The target is a protein from Halobacteria annotated as a multidrug DMT transporter permease, possibly just one domain of it: MTKWLQSGRRRDVCIILAGEGPLNGQALKSRLESHYDSRVEPKSFYGALDTLVDNGHLELRESGIHDEYALTDAGRRMVDEQFAWMRDHIEADDGNTADGTATGDGKDTTDGTDTTDHA

The starting binder is a 122-residue nanobody: QVQLQESGGGLVQAGGSLRLSCAASGRLSSGYIGGWFRQAPGKEREFVAAVYGTLGLTYNADSVKGRFTISRDNAKNTVSLQMNSLKPEDTAVYYCAAIQFPPDSNGFYVYWGQGTQVTVSS

Backbone model:
Amino acid sequence: MTKWLQSGRRRDVCIILAGEGPLNGQALKSRLESHYDSRVEPKSFYGALDTLVDNGHLELRESGIHDEYALTDAGRRMVDEQFAWMRDHIEADDGNTADGTATGDGKDTTDGTDTTDHA
Amino acid sequence: QVQLQESGGGLVQAGGSLRLSCAASGRLSSGYIGGWFRQAPGKEREFVAAVYGTLGLTYNADSVKGRFTISRDNAKNTVSLQMNSLKPEDTAVYYCAAIQFPPDSNGFYVYWGQGTQVTVSS
């Protein structure tokens, strides 16, 4: 997993765009807020978008009334890599590692690169 | 505190179809990733399909591409797996998974269902 996708906000922006197609900034922010069930501070949100555009993972398109953010081929490849990492971790998990704090009716996954995710 | 309940498993003849459903009985944050995994006797658990969002990024294991279709209804908090052209090698216990990426974390949580048996007779 690359370092840039280890920022949960940048990861989740890319995932939303991969799942829903191009969105303007406000629509994307709204989906991210719904995903987190919380407000997302606008300056940090648009800062994350700028970083993703600068790194070549998103492109900003002119689209009539609104500018849209779209996942580039490079951004999509990073989403695919994140998925593959997650899938492989889940298939290999036999209760010895976990990534998170959820206590579903089966296995917890707490293996991860960041143990401070109890926000 | 999320419980997942699978339904739709059973016995079917090769070439037939089944539709599995998975409903959550607790609170998932919006934007969870829905998935299905399966485990046949004597084999390790394997990925079957996952769906991101409501319009559509899906992933399918190569062994089920073209035959299985995953879909998600966020209003009903359900994930479904349409399984067509079933083969005896699809026989397994099928487990629903709900996967969440919490904010400010590079990790994820997985919630599992109890599993539903699918048996495909030749």
């Amino acid at each position: 997993m690359t370092k840039w996708l280890q920022s949960g906000r940048r990861r989740d922006v890319c995932i939303i765009l991969a799942g829903e197609g191009p969105l303007n900034g406000q629509a994307l922010k709204s989906r991210l807020e719904s995903h987190y069930d919380s407000r997302v501070e606008p300056k940090s949100f648009y800062g994350a978008l700028d970083t993703l555009v600068d790194n070549g993972h998103l492109e900003l398109r002119e689209s009539g009334i609104h500018d849209e953010y779209a996942l580039t081929d490079a951004g999509r490849r990073m989403v695919d890599e994140q998925f593959a990492w997650m899938r492989d971790h889940i298939e290999a998990d036999d209760g010895n590692t976990a990534d998170g704090t959820a206590t579903g009716d089966g296995k917890d996954t707490t293996d991860g690169t960041d143990t401070t995710d109890h926000a | 505190q999320v419980q997942l309940q699978e339904s739709g498993g059973g016995l079917v003849q090769a070439g037939g179809s089944l539709r599995l459903s998975c409903a959550a009985s607790g609170r998932l944050s919006s934007g969870y990733i829905g998935g299905w995994f399966r485990q046949a006797p004597g084999k390790e658990r394997e990925f079957v399909a996952a769906v991101y969002g409501t319009l559509g990024l899906t992933y399918n294991a190569d062994s089920v591409k073209g035959r299985f279709t995953i879909s998600r209804d966020n209003a009903k908090n359900t994930v479904s797996l349409q399984m067509n052209s079933l083969k005896p090698e699809d026989t397994a216990v099928y487990y629903c998974a709900a996967i969440q990426f919490p904010p400010d974390s590079n990790g994820f949580y997985v919630y599992w269902g109890q599993g539903t048996q699918v048996t495909v007779s030749s």

The site is mostly helical. It takes in target residues Arg11 to Glu20, Ser34 and His35, and a stretch from Arg76 to Glu91, followed by a loop-like tail rich in glycine, threonine and aspartate. The nanobody meets it with its three CDR loops and part of its framework. Numbering is sequential along each chain and follows no antibody scheme.

Plausible as they may be, all structures and binding effects here are computed, not measured. Each mutant carries substitutions in the nanobody and is compared with the baseline, the best design up to that point.

Q: What happens with serine in place of Thr54, in CDR2?

A: The mutant is predicted to bind about as well as the baseline. Neither residue has a steady contact with the target, so the lost methyl group probably has little to do. The pose shifts and binder Phe108 picks up Thr103 in the target's tail, to no net benefit. Thr54 stays.

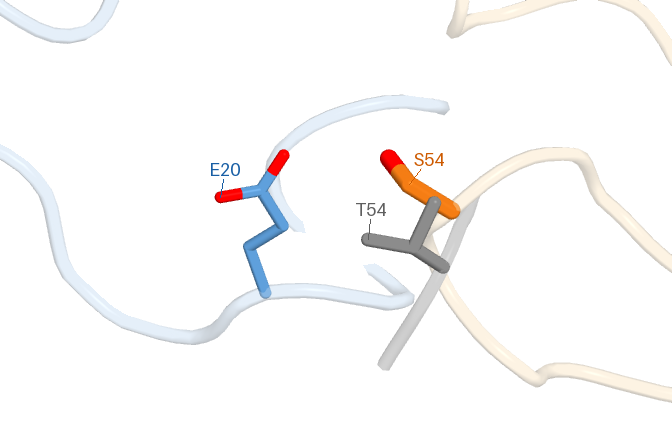
Serine in place of Thr54 near target Glu20, with the old side chain gray, the new one orange and target residues blue. Each close-up shows one of several predicted models, with close polar atoms joined by dashes; the discussion ignores those that don't recur across predictions.

Q: What about threonine in place of Ser30, in CDR1?

A: The two designs are level by the score. Ser30 hydrogen-bonds with target Ser34 and His35, whereas threonine keeps only the bond to the Ser34 backbone. Binder Ile33 gains contact with target Met86. Either that compensates or the lost bonds are worth little, and Ser30 is kept.

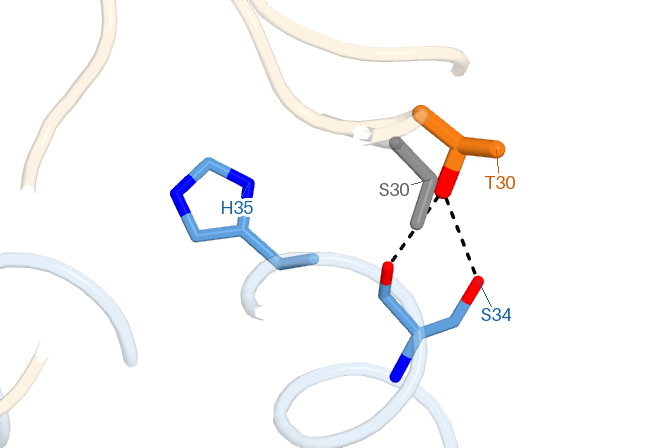
Threonine in place of Ser30, beside target Ser34 and His35.

Q: How does valine in place of Tyr59, in CDR2, fare?

A: It underperforms in silico. Tyr59 donates a hydrogen bond to target Asp80 and rests against target Phe83. Valine is short, has no hydroxyl and holds neither contact, which is the likely cost. Binder Tyr52 also loses target Ile15 as other contacts rearrange. The baseline stands.

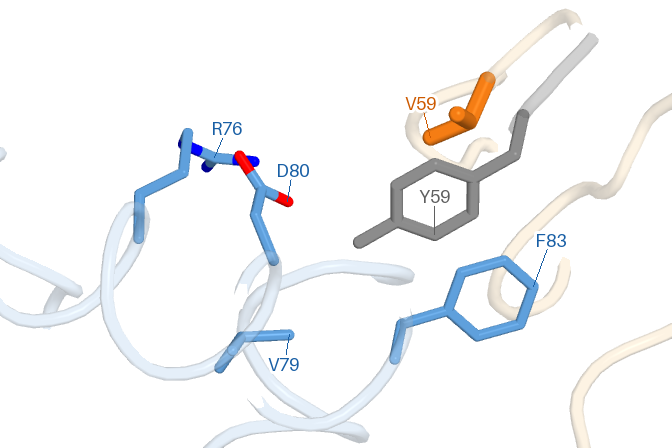
Valine in place of Tyr59, with target Arg76, Val79, Asp80 and Phe83.

Q: What follows from glutamine in place of Phe108, in CDR3?

A: Predicted binding is far worse. Phe108 lies against target Trp85, Met86, His89 and Ile90, a largely nonpolar helix surface. A polar amide is presumably a poor match for it, though the mutant cannot be placed reliably enough to inspect. Phe108 remains.

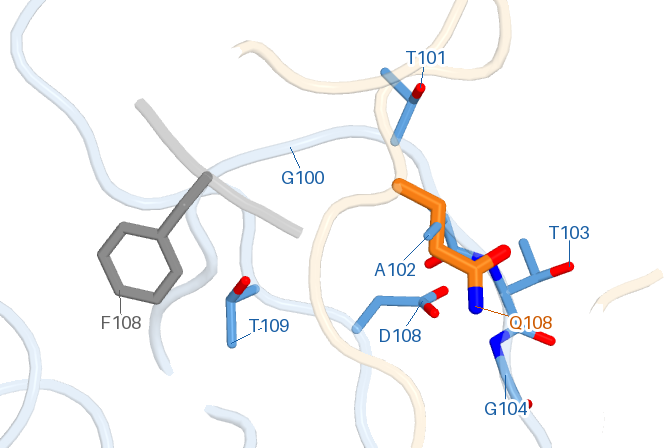
Glutamine in place of Phe108, overlaid on the baseline pose, with target Gly100 to Gly104, Asp108 and Thr109.

Q: What does valine in place of Tyr109, also in CDR3, do?

A: This mutant outperforms the baseline in silico and replaces it. Tyr109 touches Ala102 in the target's tail, while valine has no steady partner. The pose shifts, letting binder Tyr59 pack against target Asp80, while binder Ser29 and Asn106 give up contacts. The tyrosine's contact appears dispensable, but these changes do not clearly explain the gain.

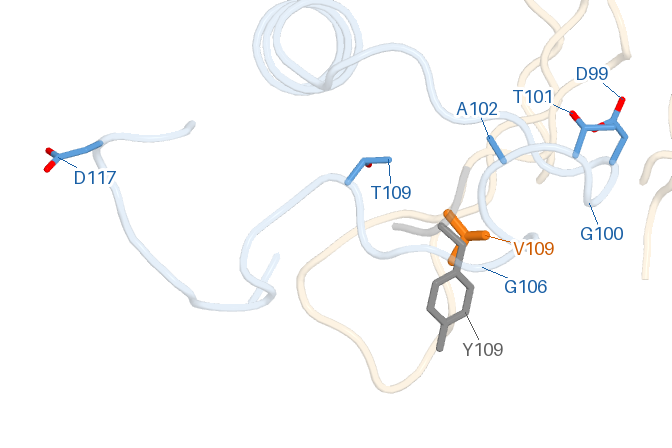
Valine in place of Tyr109, near target Asp99, Gly100, Thr101 and Ala102.

Q: What is the effect of alanine in place of Phe108?

A: The mutant is far inferior by the score and is dropped. Alanine keeps none of the ring's contacts with target Trp85, Met86, His89 and Ile90. Since alanine is nonpolar too, the position seems to need enough bulk to reach and cover that surface.

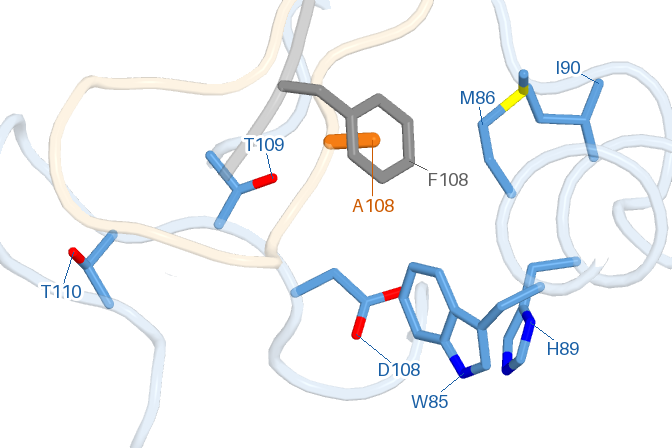
Alanine in place of Phe108, with target Trp85, Met86, His89 and Ile90.

Q: And asparagine in place of Phe108?

A: It is predicted to bind much worse, so phenylalanine stays. No trustworthy pose emerges. Asparagine is both smaller and more polar than phenylalanine, and probably cannot make up for the ring's packing around target Trp85 and Met86.

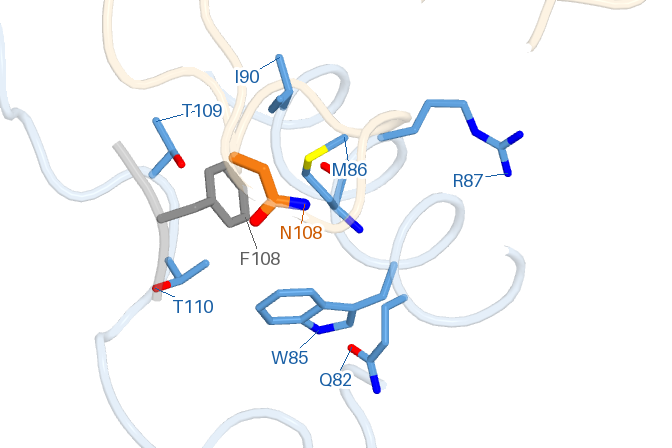
Asparagine in place of Phe108, overlaid on the baseline pose, near target Trp85, Met86 and Ile90.

Q: How does the design respond to asparagine in place of Phe101, in CDR3?

A: It underperforms by a wide margin in silico and is discarded. Phe101 packs against target Arg11, Ile15 and Met86, bridging separate helices, and its backbone hydrogen-bonds to Arg11. The mutant's pose is uncertain. Asparagine could in principle keep a backbone bond, so the missing ring is the likelier cause.

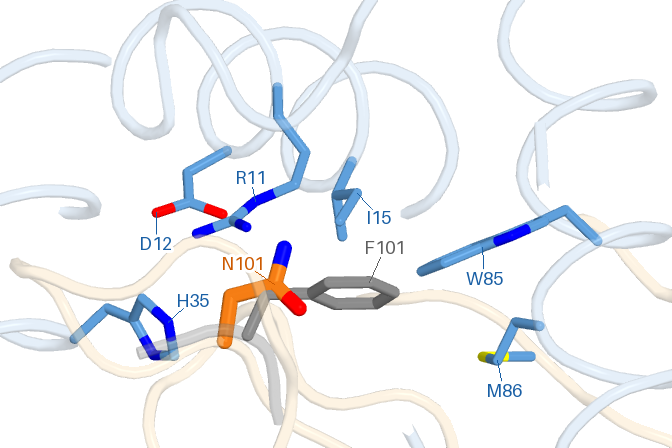
Asparagine in place of Phe101, overlaid on the baseline pose, with target Arg11, Ile15, His35 and Met86.

Q: What comes of combining phenylalanine in place of Tyr32, histidine in place of Tyr52, glycine in place of Pro103 and tryptophan in place of Tyr111?

A: The combination, spanning all three CDRs, is far inferior by the score and is not kept. In the baseline, Tyr52 covers target Ile15, Ala18, Val79 and Phe83, Pro103 touches target Tyr36, Tyr111 touches target Ala98, and Tyr32 has no steady partner. Histidine may be too polar for that patch, and glycine may loosen CDR3. With no dependable pose and no separate tests, the blame cannot be assigned.

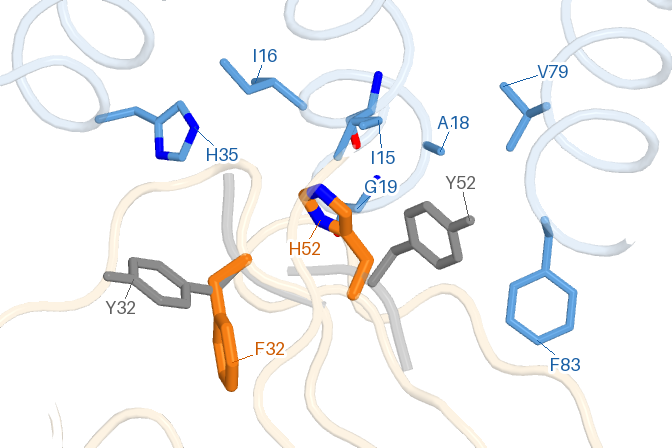
Histidine in place of Tyr52 and phenylalanine in place of Tyr32, overlaid on the baseline pose, with target Ile15, Ala18, His35, Val79 and Phe83.

Q: What about proline in place of both Tyr32 and Gly53, isoleucine in place of Leu55 and glutamine in place of Tyr111?

A: Predicted binding falls sharply, and the baseline holds. In CDR2, Gly53 grazes target Gly19 and Leu55 forms a backbone-to-backbone hydrogen bond with it. Prolines restrict the backbone and could distort CDR1 or CDR2, while glutamine may forfeit Tyr111's contact with target Ala98. These are guesses, since the pose is unresolved and the substitutions arrive together.

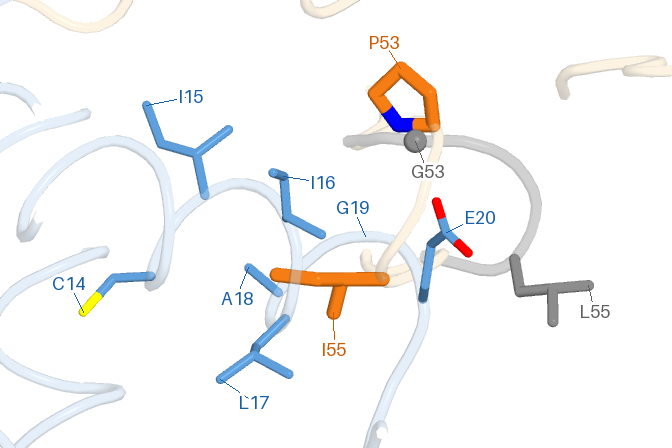
Isoleucine in place of Leu55 and proline in place of Gly53, overlaid on the baseline pose, beside target Cys14 to Glu20.

Q: What happens with serine in place of Leu55?

A: The mutant is predicted to bind better and becomes the baseline. Leucine's backbone bond to target Gly19 gives way to serine resting against target Ile15 and Ile16. In the shifted pose, binder Leu57 reaches target Gly19, and binder Asn106 contacts target Gln6 and bonds to the backbone of target Leu5. A smaller side chain may let CDR2 settle closer to the helix.

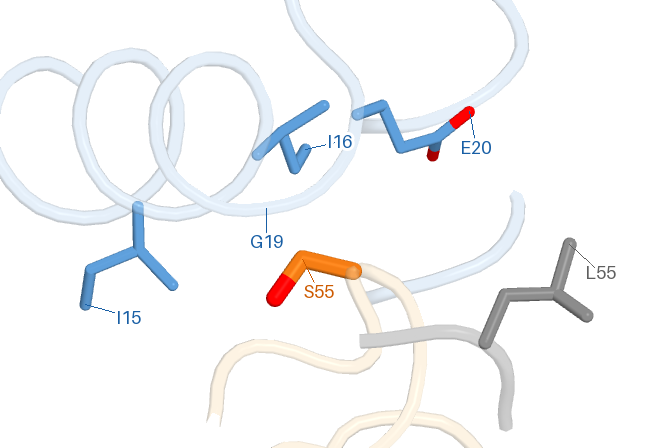
Serine in place of Leu55, with the earlier binder overlaid on the new pose, near target Ile15, Ile16, Gly19 and Glu20.

Q: How does leucine in place of Phe108 compare?

A: It underperforms heavily in silico, gives no reliable pose and is set aside. Phe108 here contacts target Trp85, Met86 and Ile90. Leucine is sizeable and hydrophobic, so this result, with the earlier ones, suggests that the surface favors the breadth and flatness of an aromatic ring.

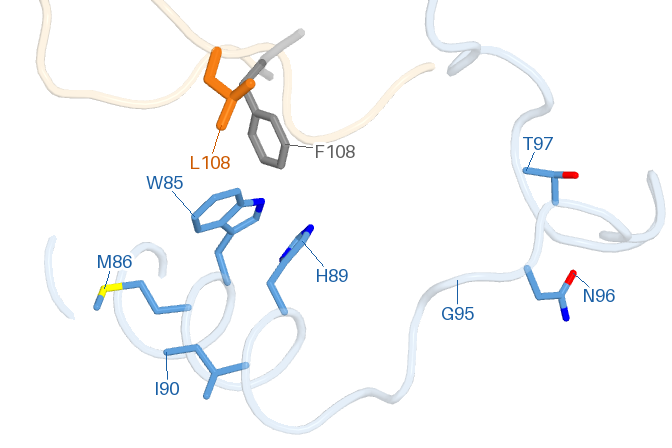
Leucine in place of Phe108, with target Trp85, Met86, His89 and Ile90.

Q: What results from glutamate in place of Ser29, isoleucine in place of Pro102, serine in place of Asp104 and histidine in place of Tyr111?

A: The mutant is superior by the score, and all of these substitutions carry forward. They sit at the fringe of the interface, in CDR1 and CDR3. Glu29 brushes target His35 much as serine did, position 102 has no steady partner either way, and Ser104 drops a faint contact with target Arg9. His111 skims target Gly100, where tyrosine skimmed target Asp105. As the pose shifts, binder Ser55 gains a hydrogen bond to the backbone of target Ile15, and binder Asn106 loses target Gln6. The benefit may be indirect, and no single substitution can claim it.

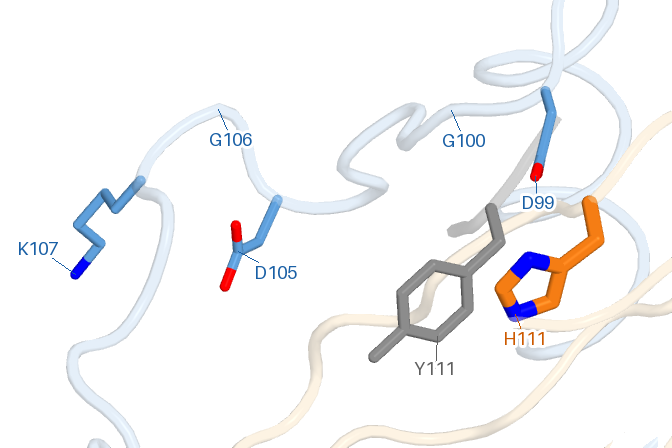
Histidine in place of Tyr111, near target Asp99, Gly100, Asp105, Gly106 and Lys107.

Q: What does methionine in place of Ile99, in CDR3, do?

A: It is predicted to bind worse, so Ile99 stays. Isoleucine packs against target Ile90, and the longer methionine reaches target Phe83 and Met86 as well. However, the pose moves and binder Ile33 loses target Met86. Methionine may crowd its neighbor or pay for its flexibility, so more contacts need not mean a better fit.

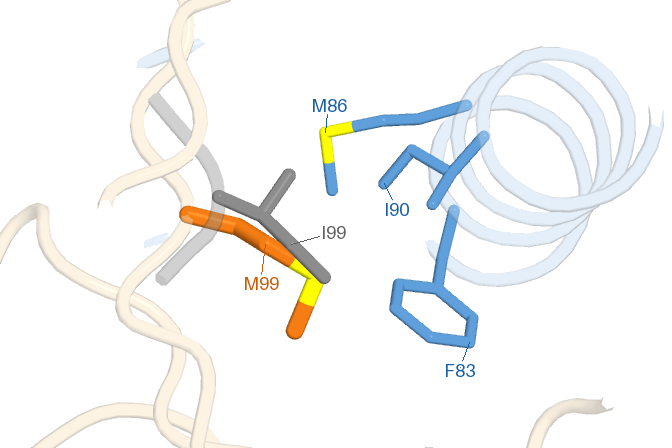
Methionine in place of Ile99, with target Phe83, Met86 and Ile90.

Q: What about arginine in place of Tyr59, valine in place of Phe108, and isoleucine in place of both Val109 and Val110?

A: This set is far inferior by the score and is rejected. It alters the partners of target Asp80 and Phe83 (Tyr59), target Trp85, Met86 and Ile90 (Phe108), target Thr101 (Val109) and target Ile90 again (Val110). Arginine could in theory pair with Asp80, but no credible pose shows it. Earlier mutants make the loss of Phe108 a strong suspect, though the others may contribute.

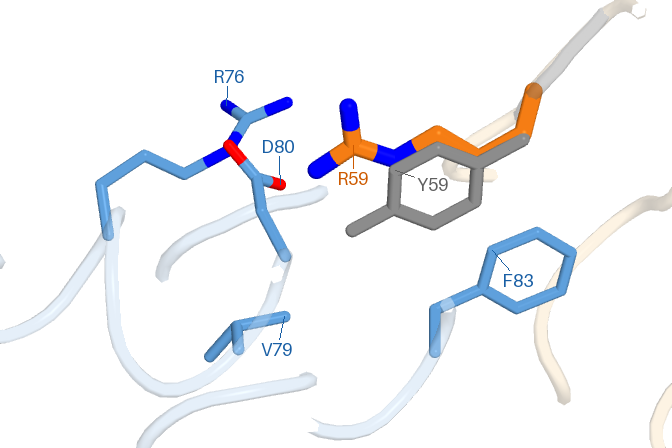
Arginine in place of Tyr59, overlaid on the baseline pose, with target Arg76, Val79, Asp80 and Phe83.

Q: How does tyrosine in place of Ser104, in CDR3, fare?

A: Binding is predicted to be far worse, and Ser104 is retained. Serine has no steady target contact and the mutant has no settled pose, so contacts do not explain the drop. A bulky ring might clash or change the loop's shape.

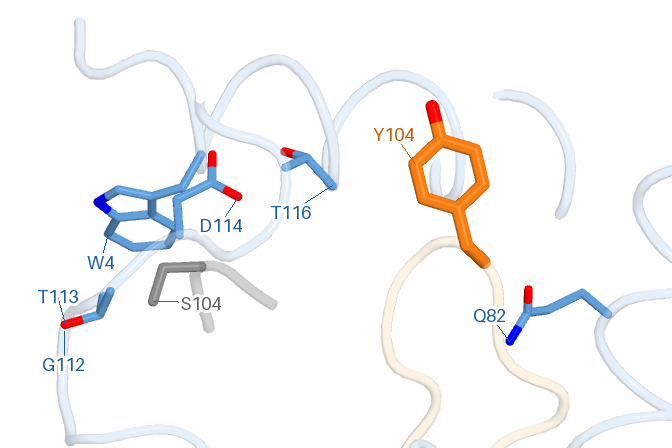
Tyrosine in place of Ser104, overlaid on the baseline pose, near target Trp4, Gln82, Thr113 and Asp114.

Q: What happens with valine in place of Ile33, alanine in place of Tyr52, aspartate in place of Ser55 and arginine in place of Leu57?

A: The mutant underperforms badly in silico, leaving the baseline unchanged. Ile33, in CDR1, packs against target Met86. In CDR2, Tyr52 covers target Ile15 and Phe83, Ser55 bonds to the Ile15 backbone, and Leu57 lies on target Ala18 and Gly19. Shrinking nonpolar side chains and adding charges probably suits this surface poorly, but the pose is uncertain and the effects cannot be separated.

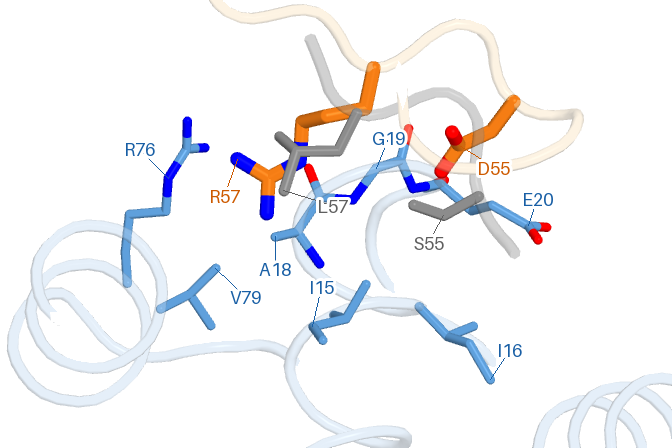
Arginine in place of Leu57 and aspartate in place of Ser55, overlaid on the baseline pose, with target Ile15, Ala18, Gly19, Glu20 and Arg76.

The best design overall carries Glu29, Ser55, Ile102, Ser104, Val109 and His111. It has a confidently modelled interface and is predicted to bind far better than the start: QVQLQESGGGLVQAGGSLRLSCAASGRLESGYIGGWFRQAPGKEREFVAAVYGTSGLTYNADSVKGRFTISRDNAKNTVSLQMNSLKPEDTAVYYCAAIQFIPSSNGFVVHWGQGTQVTVSS

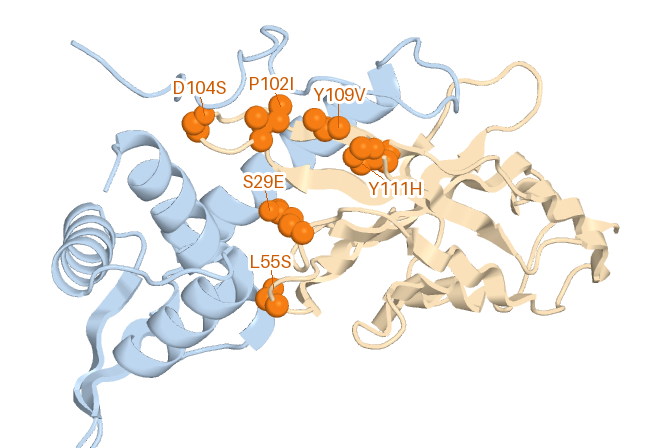
The final complex, with the target pale blue, the binder pale orange and the side chains that differ from the start as orange spheres.

For this target, the predictions favor a binder that covers the nonpolar helix surfaces with aromatic rings. The clearest needs are binder Phe108, on target Trp85, Met86 and Ile90, and binder Phe101, on target Arg11 and Met86. Binder Tyr59 adds a ring for target Phe83 and a hydroxyl for target Asp80. Binder Tyr52 and framework residues Phe37, Arg45, Phe47 and Trp112 also line the interface, though none is tested alone.

Around this core, the predictions prefer compact side chains on the binder: serine at 55 against target Ile15, isoleucine at 99 against target Ile90, and valine at 109 by the tail. Binder positions 30 and 54 accept either serine or threonine. The things to avoid are polar, small or aliphatic replacements for Phe108, loss of the ring at 101 or 59, methionine at 99 and a bulky ring at 104.